# An antibody Fv against a zinc ribbon protein, swap by swap

We start with an antibody Fv that sits against a helix and the strands of a zinc ribbon domain-containing protein from Chloroflexota.

Target: MMHIRCQRCGWSFTLSQEAVAAALEEVEAQKARHYSLECPHCRKVIKVPVQELRRHRPLSPQPESPPETQDSQE

Starting design: VH: EVQLVESGGGLVQPGGSLRLSCAASGFTSNRYYIHWVRKAPGKGLEWVARISRRSGSTRYADSVKGRFTISADTSKNTAYLQMNSLRAEDTAVYYCSRDMSFSGALFWYWGQGTLVTVSS VL: DIQMTQSPSSLSASVGDRVTITCRASQDISDDLAWYQEKPGKAPKLLIYSASILESGVPSRFSGSRSGTDFTLTISSLQPEDFATYYCQQYDTFPATFGQGTKVEIK

Predicted structure:
């Protein structure tokens, strides 16, 4: 799991291991430097550097969470 | 390469309904949003709605909540905007657009637009 | 929602002129501002993102800058193909919001 704190409003939330893996796949496929998330409280766009996602990369595949994973907050 | 093609615009009476389509091609992943953005005559651009291609999650502008529904057909790589209870102020060119990553709302790809006219 | 106030609403200029368009955000948006060009019958085209970074293929006569919540698009020497409507757009906080647009016309 990866913990994220909104720098604007201070709201904290987490990305599941599945969400982190999916975000890494997306940013690496697009060669992006960061992954963007919407804060669930104040809707600020939070930029997560690729290096931070890599630090939280799952060591092995996890069983997929239910189809409504937390990375679908958009 | 990446293409977005809108269709379904036309002339409709106030209170009527219309369904817009956005056919997307050239994408290699389902990890993106499709947005609808509109431009009314004599006015600027306004974001209308979005759908996550991955999760189906939706968001709407306050001006259209309860009247418009965005949806997607994963098998056809197509998004739709169902517009009900149309009003004169909904008259606009409607563009579909893709942002490059989750919730960035930076519109790199745009379709050509489709005109919706709501008039008696 | 973050309001974007763009000025002027229109301007007239000649080929070769220096053109300046401004956009003010109603709150801090960092550098998360884009500029788009729209020509009649064409979709908007991304010119600048992150306030000052030119998108690939955009001529170097376009530049963007930021001072606090004030943002400026500059065209250093206007060309015939630059007659268009220009929009600023913030992407700091959802939902995305746009300025009203600036129409650049032939003098």
């Amino acid at each position: 799991m990866m913990h994220i704190r909104c720098q604007r409003c201070g709201w904290s939330f987490t990305l599941s291991q599945e969400a982190v893996a999916a975000a890494l796949e997306e940013v690496e496929a697009q060669k992006a430097r960061h992954y963007s998330l919407e804060c669930p409280h104040c809707r600020k766009v939070i930029k997560v550097p690729v290096q931070e996602l890599r630090r939280h990369r799952p060591l092995s595949p996890q069983p997929e969470s239910p189809p409504e994973t937390q990375d679908s907050q958009e | 390469e990446v293409q977005l093609v809108e269709s379904g615009g036309g002339l409709v009476q106030p209170g009527g309904s219309l369904r817009l389509s956005c056919a997307a091609s050239g994408f290699t992943s389902n990890r993106y949003y499709i947005h609808w953005v509109r431009k009314a005559p004599g006015k600027g651009l306004e974001w209308v709605a979005r759908i996550s291609r991955r999760s189906g999650s939706t968001r709407y502008a306050d001006s259209v909540k309860g009247r418009f529904t965005i949806s997607a057909d994963t098998s056809k790589n197509t998004a739709y905007l169902q517009m009900n209870s149309l009003r004169a102020e909904d008259t606009a060119v409607y563009y579909c657009s893709r942002d490059m990553s989750f919730s960035g709302a930076l519109f790199w790809y745009w379709g050509q637009g489709t005109l919706v006219t709501v008039s008696s | 929602d973050i309001q974007m106030t763009q000025s002027p609403s229109s301007l007239s200029a000649s080929v070769g002129d220096r053109v300046t368009i401004t956009c003010r955000a109603s709150q801090d948006i960092s550098d998360d501002l884009a500029w788009y060009q729209e020509k009649p019958g064409k979709a908007p085209k991304l010119l600048i993102y992150s306030a000052s970074i030119l998108e690939s293929g955009v001529p170097s006569r376009f530049s963007g800058s930021r001072s606090g919540t004030d943002f400026t698009l500059t065209i250093s020497s206007l060309q015939p193909e630059d007659f268009a409507t220009y929009y600023c757009q913030q992407y700091d906080t959802f939902p995305a919001t746009f300025g009203q647009g600036t129409k650049v016309e032939i003098k």

Every structure and outcome here comes from computation, with no affinity ever measured. Numbering runs sequentially along each chain, and antibody residues are marked heavy or light.

At the target's helix, heavy Arg31 forms a salt bridge with Glu25, and heavy Met100 rests against Gln30. Along the target's strands, heavy Arg50 and Arg59 pair with Glu38, while heavy Phe102 leans on Tyr35. Light Asp1, Asp32 and Asp92 meet target Arg43, Lys47 and Lys44, respectively. Light CDR3 also makes backbone hydrogen bonds to target Arg43 and Val45, and light Thr93 hydrogen-bonds to target Arg8.

We compare each variant with the parent, meaning the best design so far.

## 1. Heavy S57N

Heavy S57N leaves predicted binding about the same. This CDR2 serine only grazes Ser72 and Gln73 in the target's tail, and asparagine finds no steady partner. There seems little to lose here, and the parent stays.

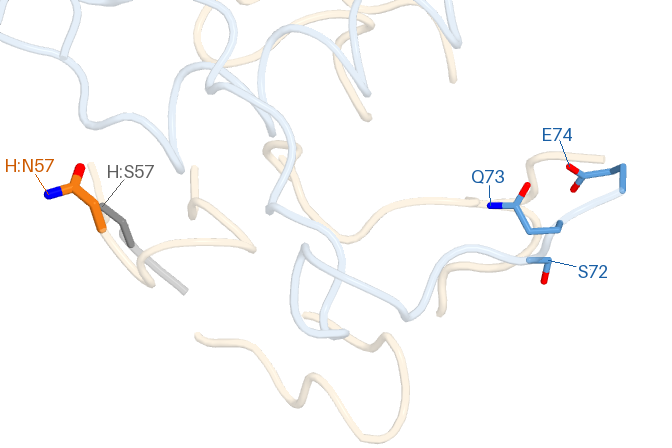
Heavy S57N near target Ser72, Gln73 and Glu74, with the old side chain gray, the new one orange and target residues blue. Here and below, any dashes link polar atoms that lie close in one sampled model; the text counts only contacts that most of the models share.

## 2. Heavy S103I and light Y91M

With heavy S103I and light Y91M together, the modelled interaction hardly changes. Heavy Ser103, in CDR3, hydrogen-bonds to the backbone of target Ser36; isoleucine has no hydroxyl and only brushes that residue. Light position 91 skims target Val45 either way. Neither greasy replacement finds a snug fit, and neither is kept.

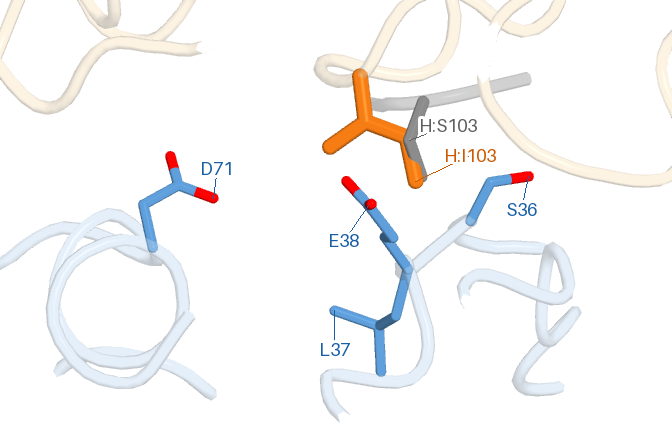
Heavy S103I beside target Ser36, Leu37 and Glu38.

## 3. Heavy F102L and light F94L

Pairing heavy F102L with light F94L is predicted to weaken binding. In the parent, these CDR3 rings lie against target Tyr35 and Glu38, respectively. The variant cannot be placed with confidence, so we have no new contacts to read and cannot blame either swap alone. We keep the parent.

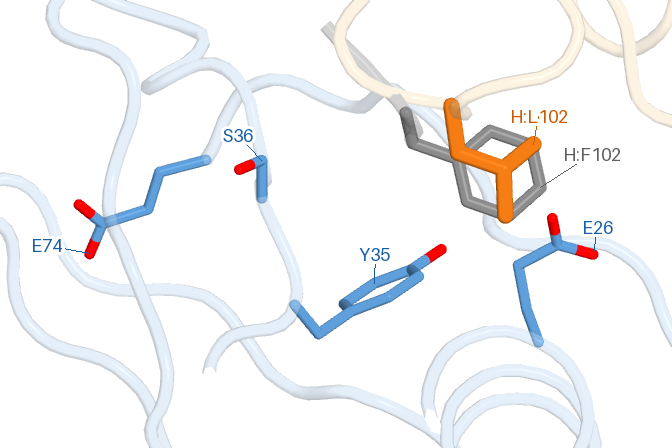
Heavy F102L with target Glu26, Tyr35 and Ser36.

## 4. Heavy G104I

Heavy G104I makes the modelled interaction stronger. Glycine, with no side chain, scarcely reaches target Ser36 and Val45, whereas isoleucine settles against target Leu37 and Glu38. Its branched hydrocarbon probably fills vacant space beside the strand. Heavy Ser101 also gains contact with target Glu26. This variant becomes the parent.

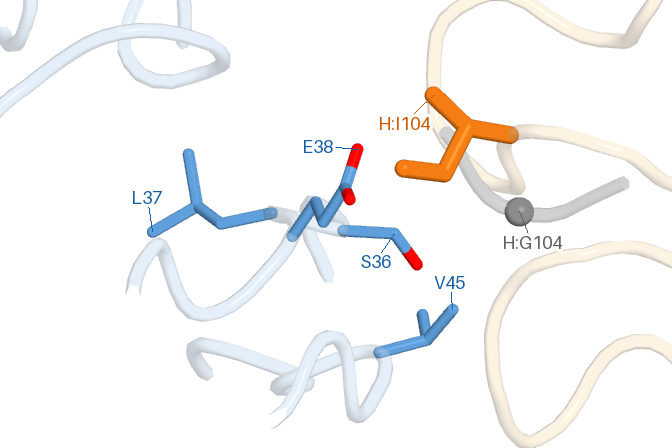
Heavy G104I among target Ser36, Leu37, Glu38 and Val45.

## 5. Heavy F102R

Predicted binding holds level with heavy F102R. In the new parent, the phenylalanine nestles against target Gln30, Ala32 and Tyr35, and its backbone bonds to target Ser36. With arginine the pose shifts, and those contacts give way to a backbone hydrogen bond involving target Gln30. The ring appears dispensable, but the swap is not retained.

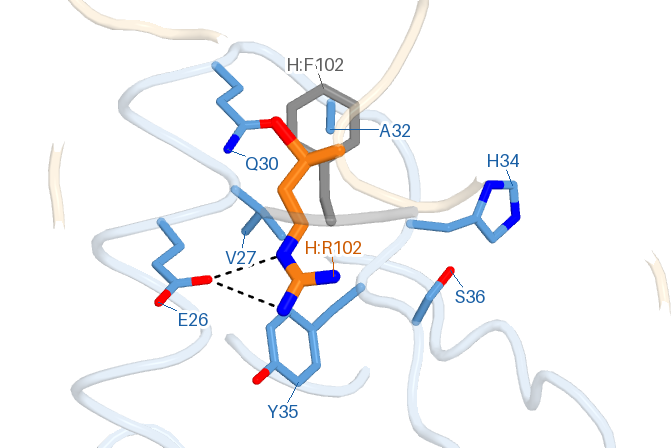
Heavy F102R near target Gln30, Ala32, Tyr35 and Ser36.

## 6. Heavy F102M

Heavy F102M neither strengthens nor weakens the modelled interaction appreciably. In a shifted pose, flexible methionine keeps contact with target Tyr35 and reaches Glu26, but loses the bonds to target Ser36. Heavy Ile104 also comes off target Leu37. One arrangement seems as good as the other, so the parent stands.

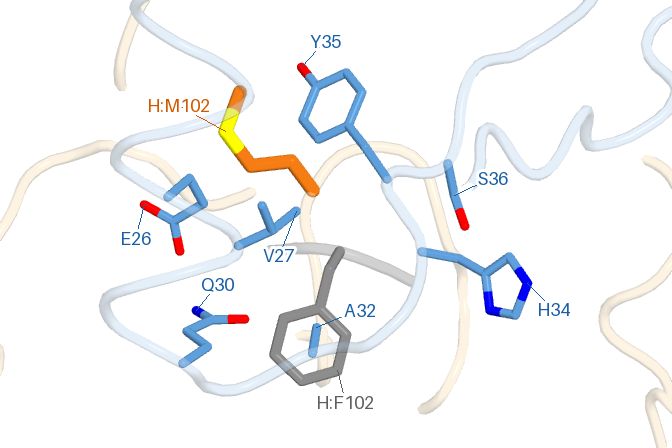
Heavy F102M near target Glu26, Gln30, Tyr35 and Ser36.

## 7. Light F94W

For light F94W, the prediction is essentially unchanged binding. Phenylalanine lies against target Glu38, Arg43 and Val45. Tryptophan loses Val45 but keeps the others, along with the backbone bond to target Arg43. A larger ring apparently adds nothing useful, and we leave it behind.

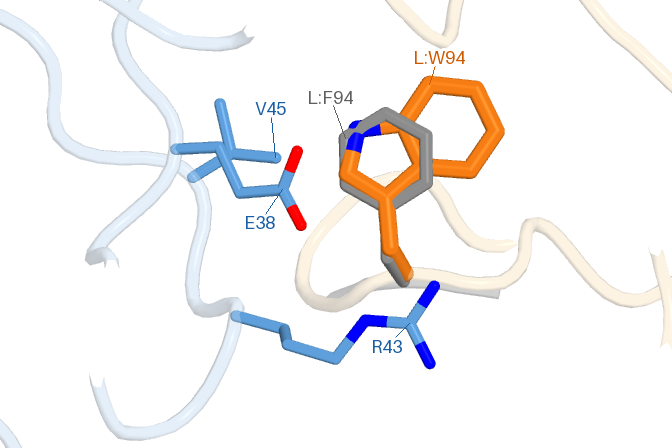
Light F94W against target Glu38, Arg43 and Val45.

## 8. Heavy R31Y and light F94L

Combining heavy R31Y with light F94L is predicted to strengthen binding greatly. In heavy CDR1, tyrosine gives up arginine's salt bridge to target Glu25 and its contact with Ala22, but stays against Glu26. Light Leu94 preserves phenylalanine's contacts.

The pose shifts, bringing heavy Ser101 into a backbone bond with target Ser36 and heavy Phe102 against target His34. Better seating may explain the gain, though this variant cannot divide the credit. Both swaps go forward.

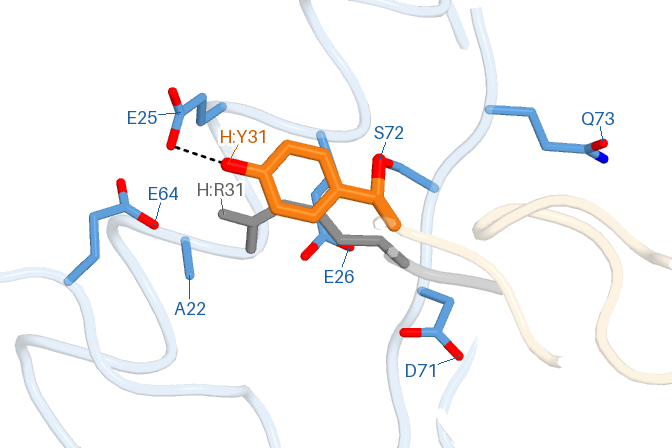
Heavy R31Y beside target Ala22, Glu25 and Glu26.

## 9. Light T93S

With light T93S, the modelled interaction gets much weaker. This CDR3 threonine hydrogen-bonds to target Arg8 and fits against both Arg8 and Arg43. Serine keeps the hydroxyl, yet makes only glancing contacts as the pose moves. Threonine's methyl group plausibly supplies packing and holds the hydroxyl in position. Threonine stays.

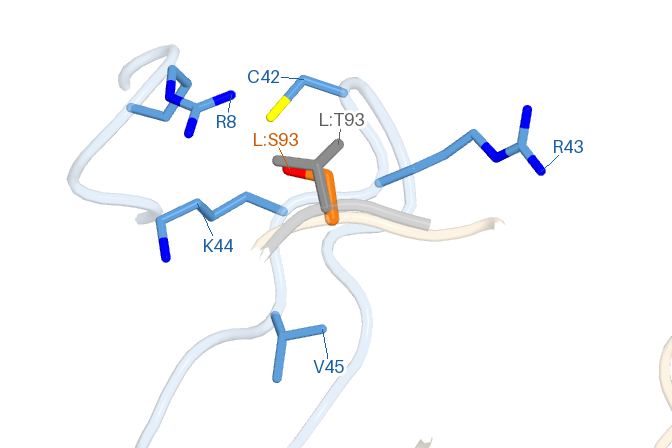
Light T93S among target Arg8, Arg43, Lys44 and Val45.

## 10. Light L94S

Light L94S has little effect on predicted binding. The pose shifts, and leucine's packing against target Glu38, Arg43 and Val45 is replaced by a serine hydrogen bond to Glu38. The backbone bond to target Arg43 survives. A small polar group seems a fair trade here, but the parent keeps leucine.

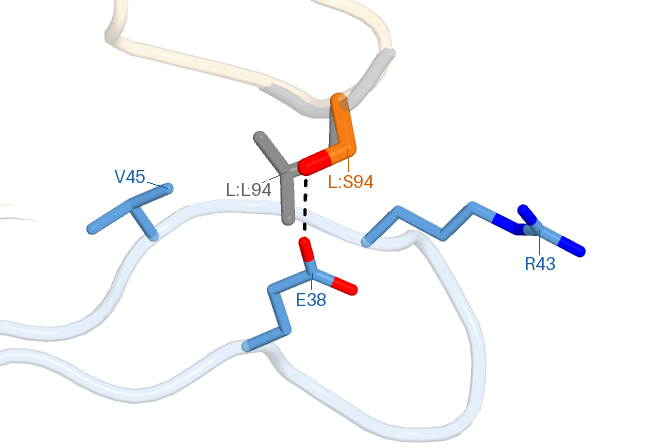
Light L94S with target Glu38, Arg43 and Val45.

## 11. Heavy F102G

Heavy F102G is predicted to strengthen binding. Removing the ring sacrifices packing against target Gln30, Ala32 and His34, while a backbone bond to target Ser36 remains. In the shifted pose, heavy Arg54 meets target Ala22, heavy Ser101 meets target Gln30, and light Thr93 meets target Lys44.

Glycine may give the loop room and flexibility to settle, something arginine and methionine would not offer. This is our new parent.

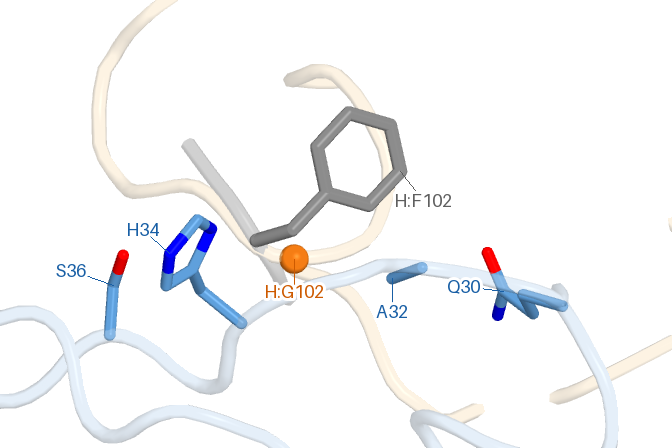
Heavy F102G near target Gln30, Ala32, His34 and Ser36.

## 12. Heavy Y31L

The modelled interaction is about as strong after heavy Y31L. In this parent, tyrosine lies along target Glu25 and Glu26 and makes hydrogen bonds involving Glu25 and Gln30. Leucine keeps only the packing, suggesting that those bonds contribute little overall. We stay with tyrosine.

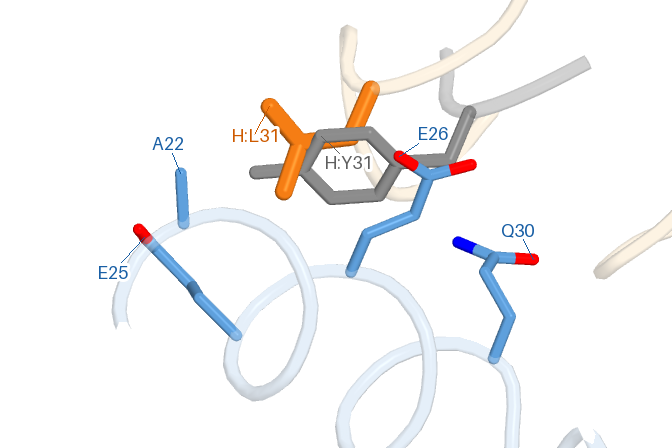
Heavy Y31L beside target Glu25, Glu26 and Gln30.

## 13. Light L94F

Light L94F, a reversion, is predicted to weaken binding sharply. Phenylalanine keeps target Glu38 and Arg43 but loses Val45, and heavy Ser101 loses a hydrogen bond to target Gln30.

Serine also gave up Val45, without penalty, so that loss is an incomplete explanation. The rigid ring may instead hinder the overall fit. Leucine remains, and this result suggests it contributed to the gain in variant 8.

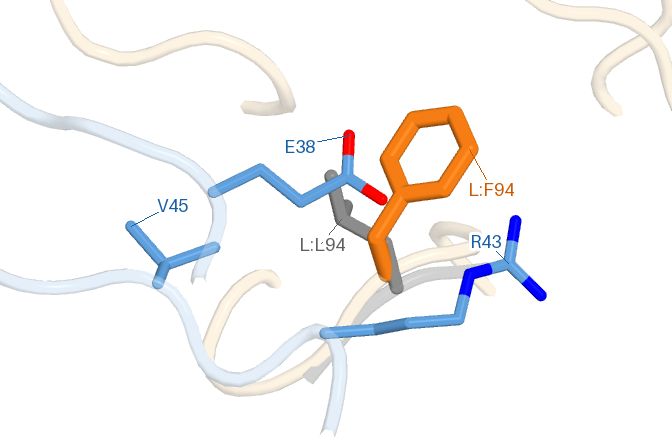
Light L94F against target Glu38, Arg43 and Val45.

## 14. Heavy S103N

Heavy S103N makes the modelled interaction weaker. Serine now only brushes target Ser36, and asparagine skims His34, Ser36 and Lys47 without a firm hold. Elsewhere, heavy Arg54 leaves target Ala22 while light Asp92 gains packing with target Lys44. An amide without a bonding partner may be costly, but the contacts give no clear cause. The parent stands.

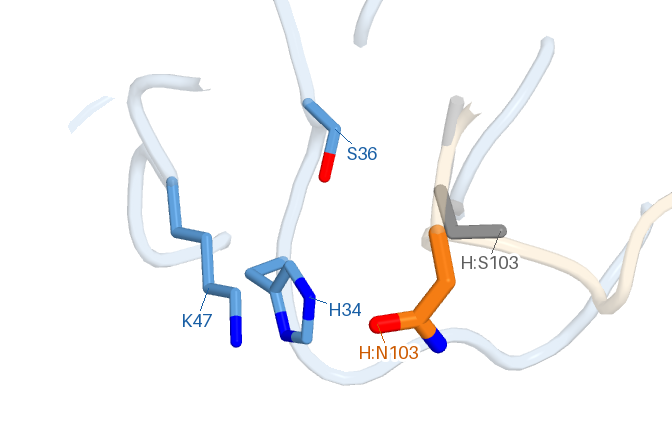
Heavy S103N near target His34, Ser36 and Lys47.

## 15. Heavy I104V and light T93D

When heavy I104V joins light T93D, predicted binding gets far weaker. The shorter valine trades target Leu37 for Val45. Aspartate forms a salt bridge with target Lys44, but loses threonine's bond to target Arg8 and its packing. The pose shifts, and heavy Tyr31 leaves target Glu25 and Glu26.

Losing threonine is a plausible cause, given variant 9, but valine may share the blame. Neither swap is kept.

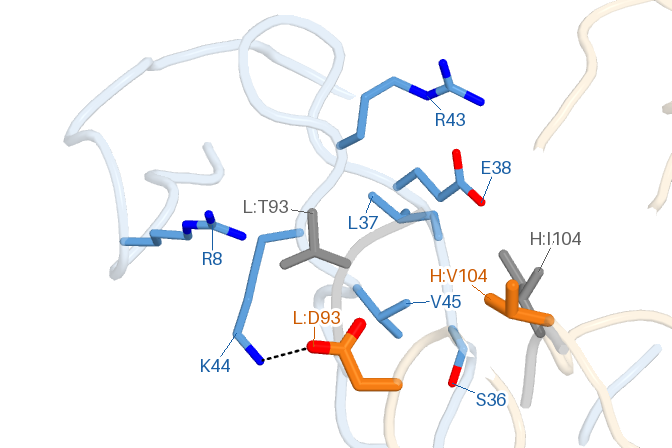
Heavy I104V and light T93D with target Arg8, Leu37, Lys44 and Val45.

## 16. Heavy G102K and light D28W

Heavy G102K together with light D28W is predicted to weaken binding substantially. Lysine keeps the backbone bond to target Ser36 and adds contacts with Ala32 and His34, while heavy Ser101 comes away from target Gln30. Light position 28, in CDR1, has no steady target contact before or after.

Restoring bulk at heavy 102 may undo glycine's benefit, although the two swaps cannot be separated. We keep the parent.

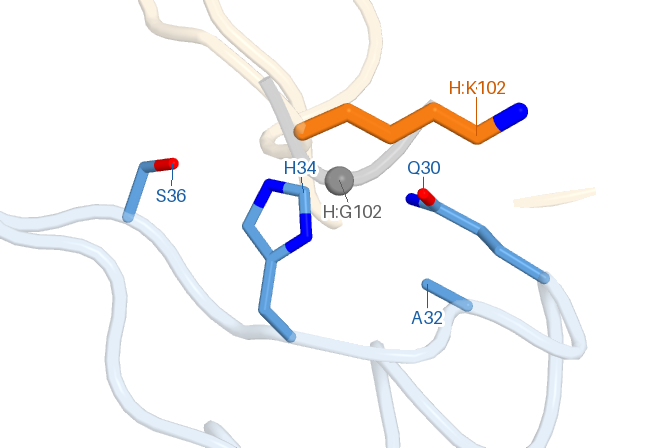
Heavy G102K near target Gln30, Ala32, His34 and Ser36.

## 17. Heavy Y31R

Reverting with heavy Y31R leaves the modelled interaction much as it is. The pose shifts, and of tyrosine's contacts, arginine keeps only the packing against target Glu26, with no salt bridge to Glu25. This position appears tolerant, which further favors light Leu94 as the source of the gain in variant 8. Tyrosine stays.

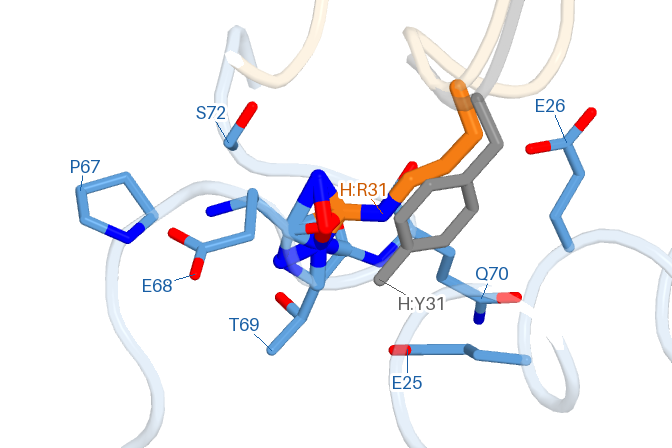
Heavy Y31R near target Glu25 and Glu26, with the old binder laid onto the new pose.

## 18. Heavy S103Y

With heavy S103Y, the modelled interaction gets stronger. Where serine only grazes target Ser36, tyrosine reaches across to lie against His34 and Lys47. A broad aromatic face suits both a histidine ring and lysine's long side chain, and probably supplies the fit that asparagine lacked. We carry it forward.

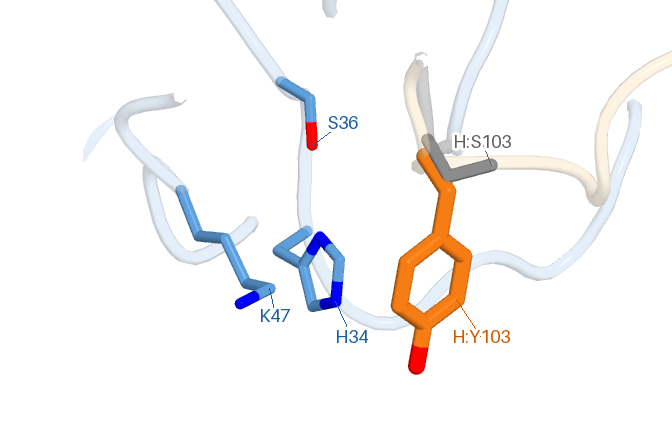
Heavy S103Y with target His34, Ser36 and Lys47.

## The resulting design

The best design overall is variant 18, which carries heavy R31Y, F102G, S103Y and G104I, plus light F94L. Its interface is modelled with confidence, and it is predicted to bind far more strongly than the start.

Final design: VH: EVQLVESGGGLVQPGGSLRLSCAASGFTSNYYYIHWVRKAPGKGLEWVARISRRSGSTRYADSVKGRFTISADTSKNTAYLQMNSLRAEDTAVYYCSRDMSGYIALFWYWGQGTLVTVSS VL: DIQMTQSPSSLSASVGDRVTITCRASQDISDDLAWYQEKPGKAPKLLIYSASILESGVPSRFSGSRSGTDFTLTISSLQPEDFATYYCQQYDTLPATFGQGTKVEIK

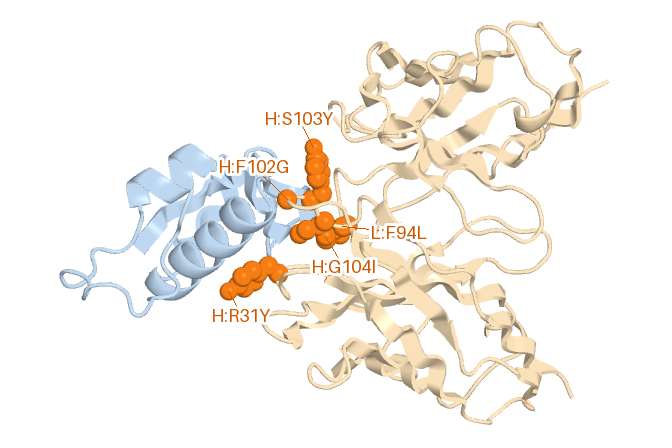
The whole final complex, with the target pale blue, the binder pale orange and side chains that differ from the start as orange spheres.

## What this target wants

The predictions favor two CDR3 loops fitted closely to the target's strands. On the heavy chain, that means glycine at 102, with its backbone bonded to target Ser36; tyrosine at 103, against target His34 and Lys47; and isoleucine at 104, against target Ser36 and Leu37. On the light chain, it means threonine at 93 for target Arg8, and leucine or serine at 94, with the backbone paired to target Arg43.

Complementary charges surround this core, though no variant tests them: heavy Arg50 and Arg59 face target Glu38, light Asp32 faces target Lys47, and light Asp92 faces target Arg8 and Lys44. At the target's helix, heavy 31 accepts tyrosine, leucine or arginine, each resting against target Glu26.

The predictions argue against a large ring at light 94, serine at light 93, asparagine at heavy 103 and, probably, bulk at heavy 102. They favor added size where a side chain finds a surface to rest on, and less of it where a loop seems to need room.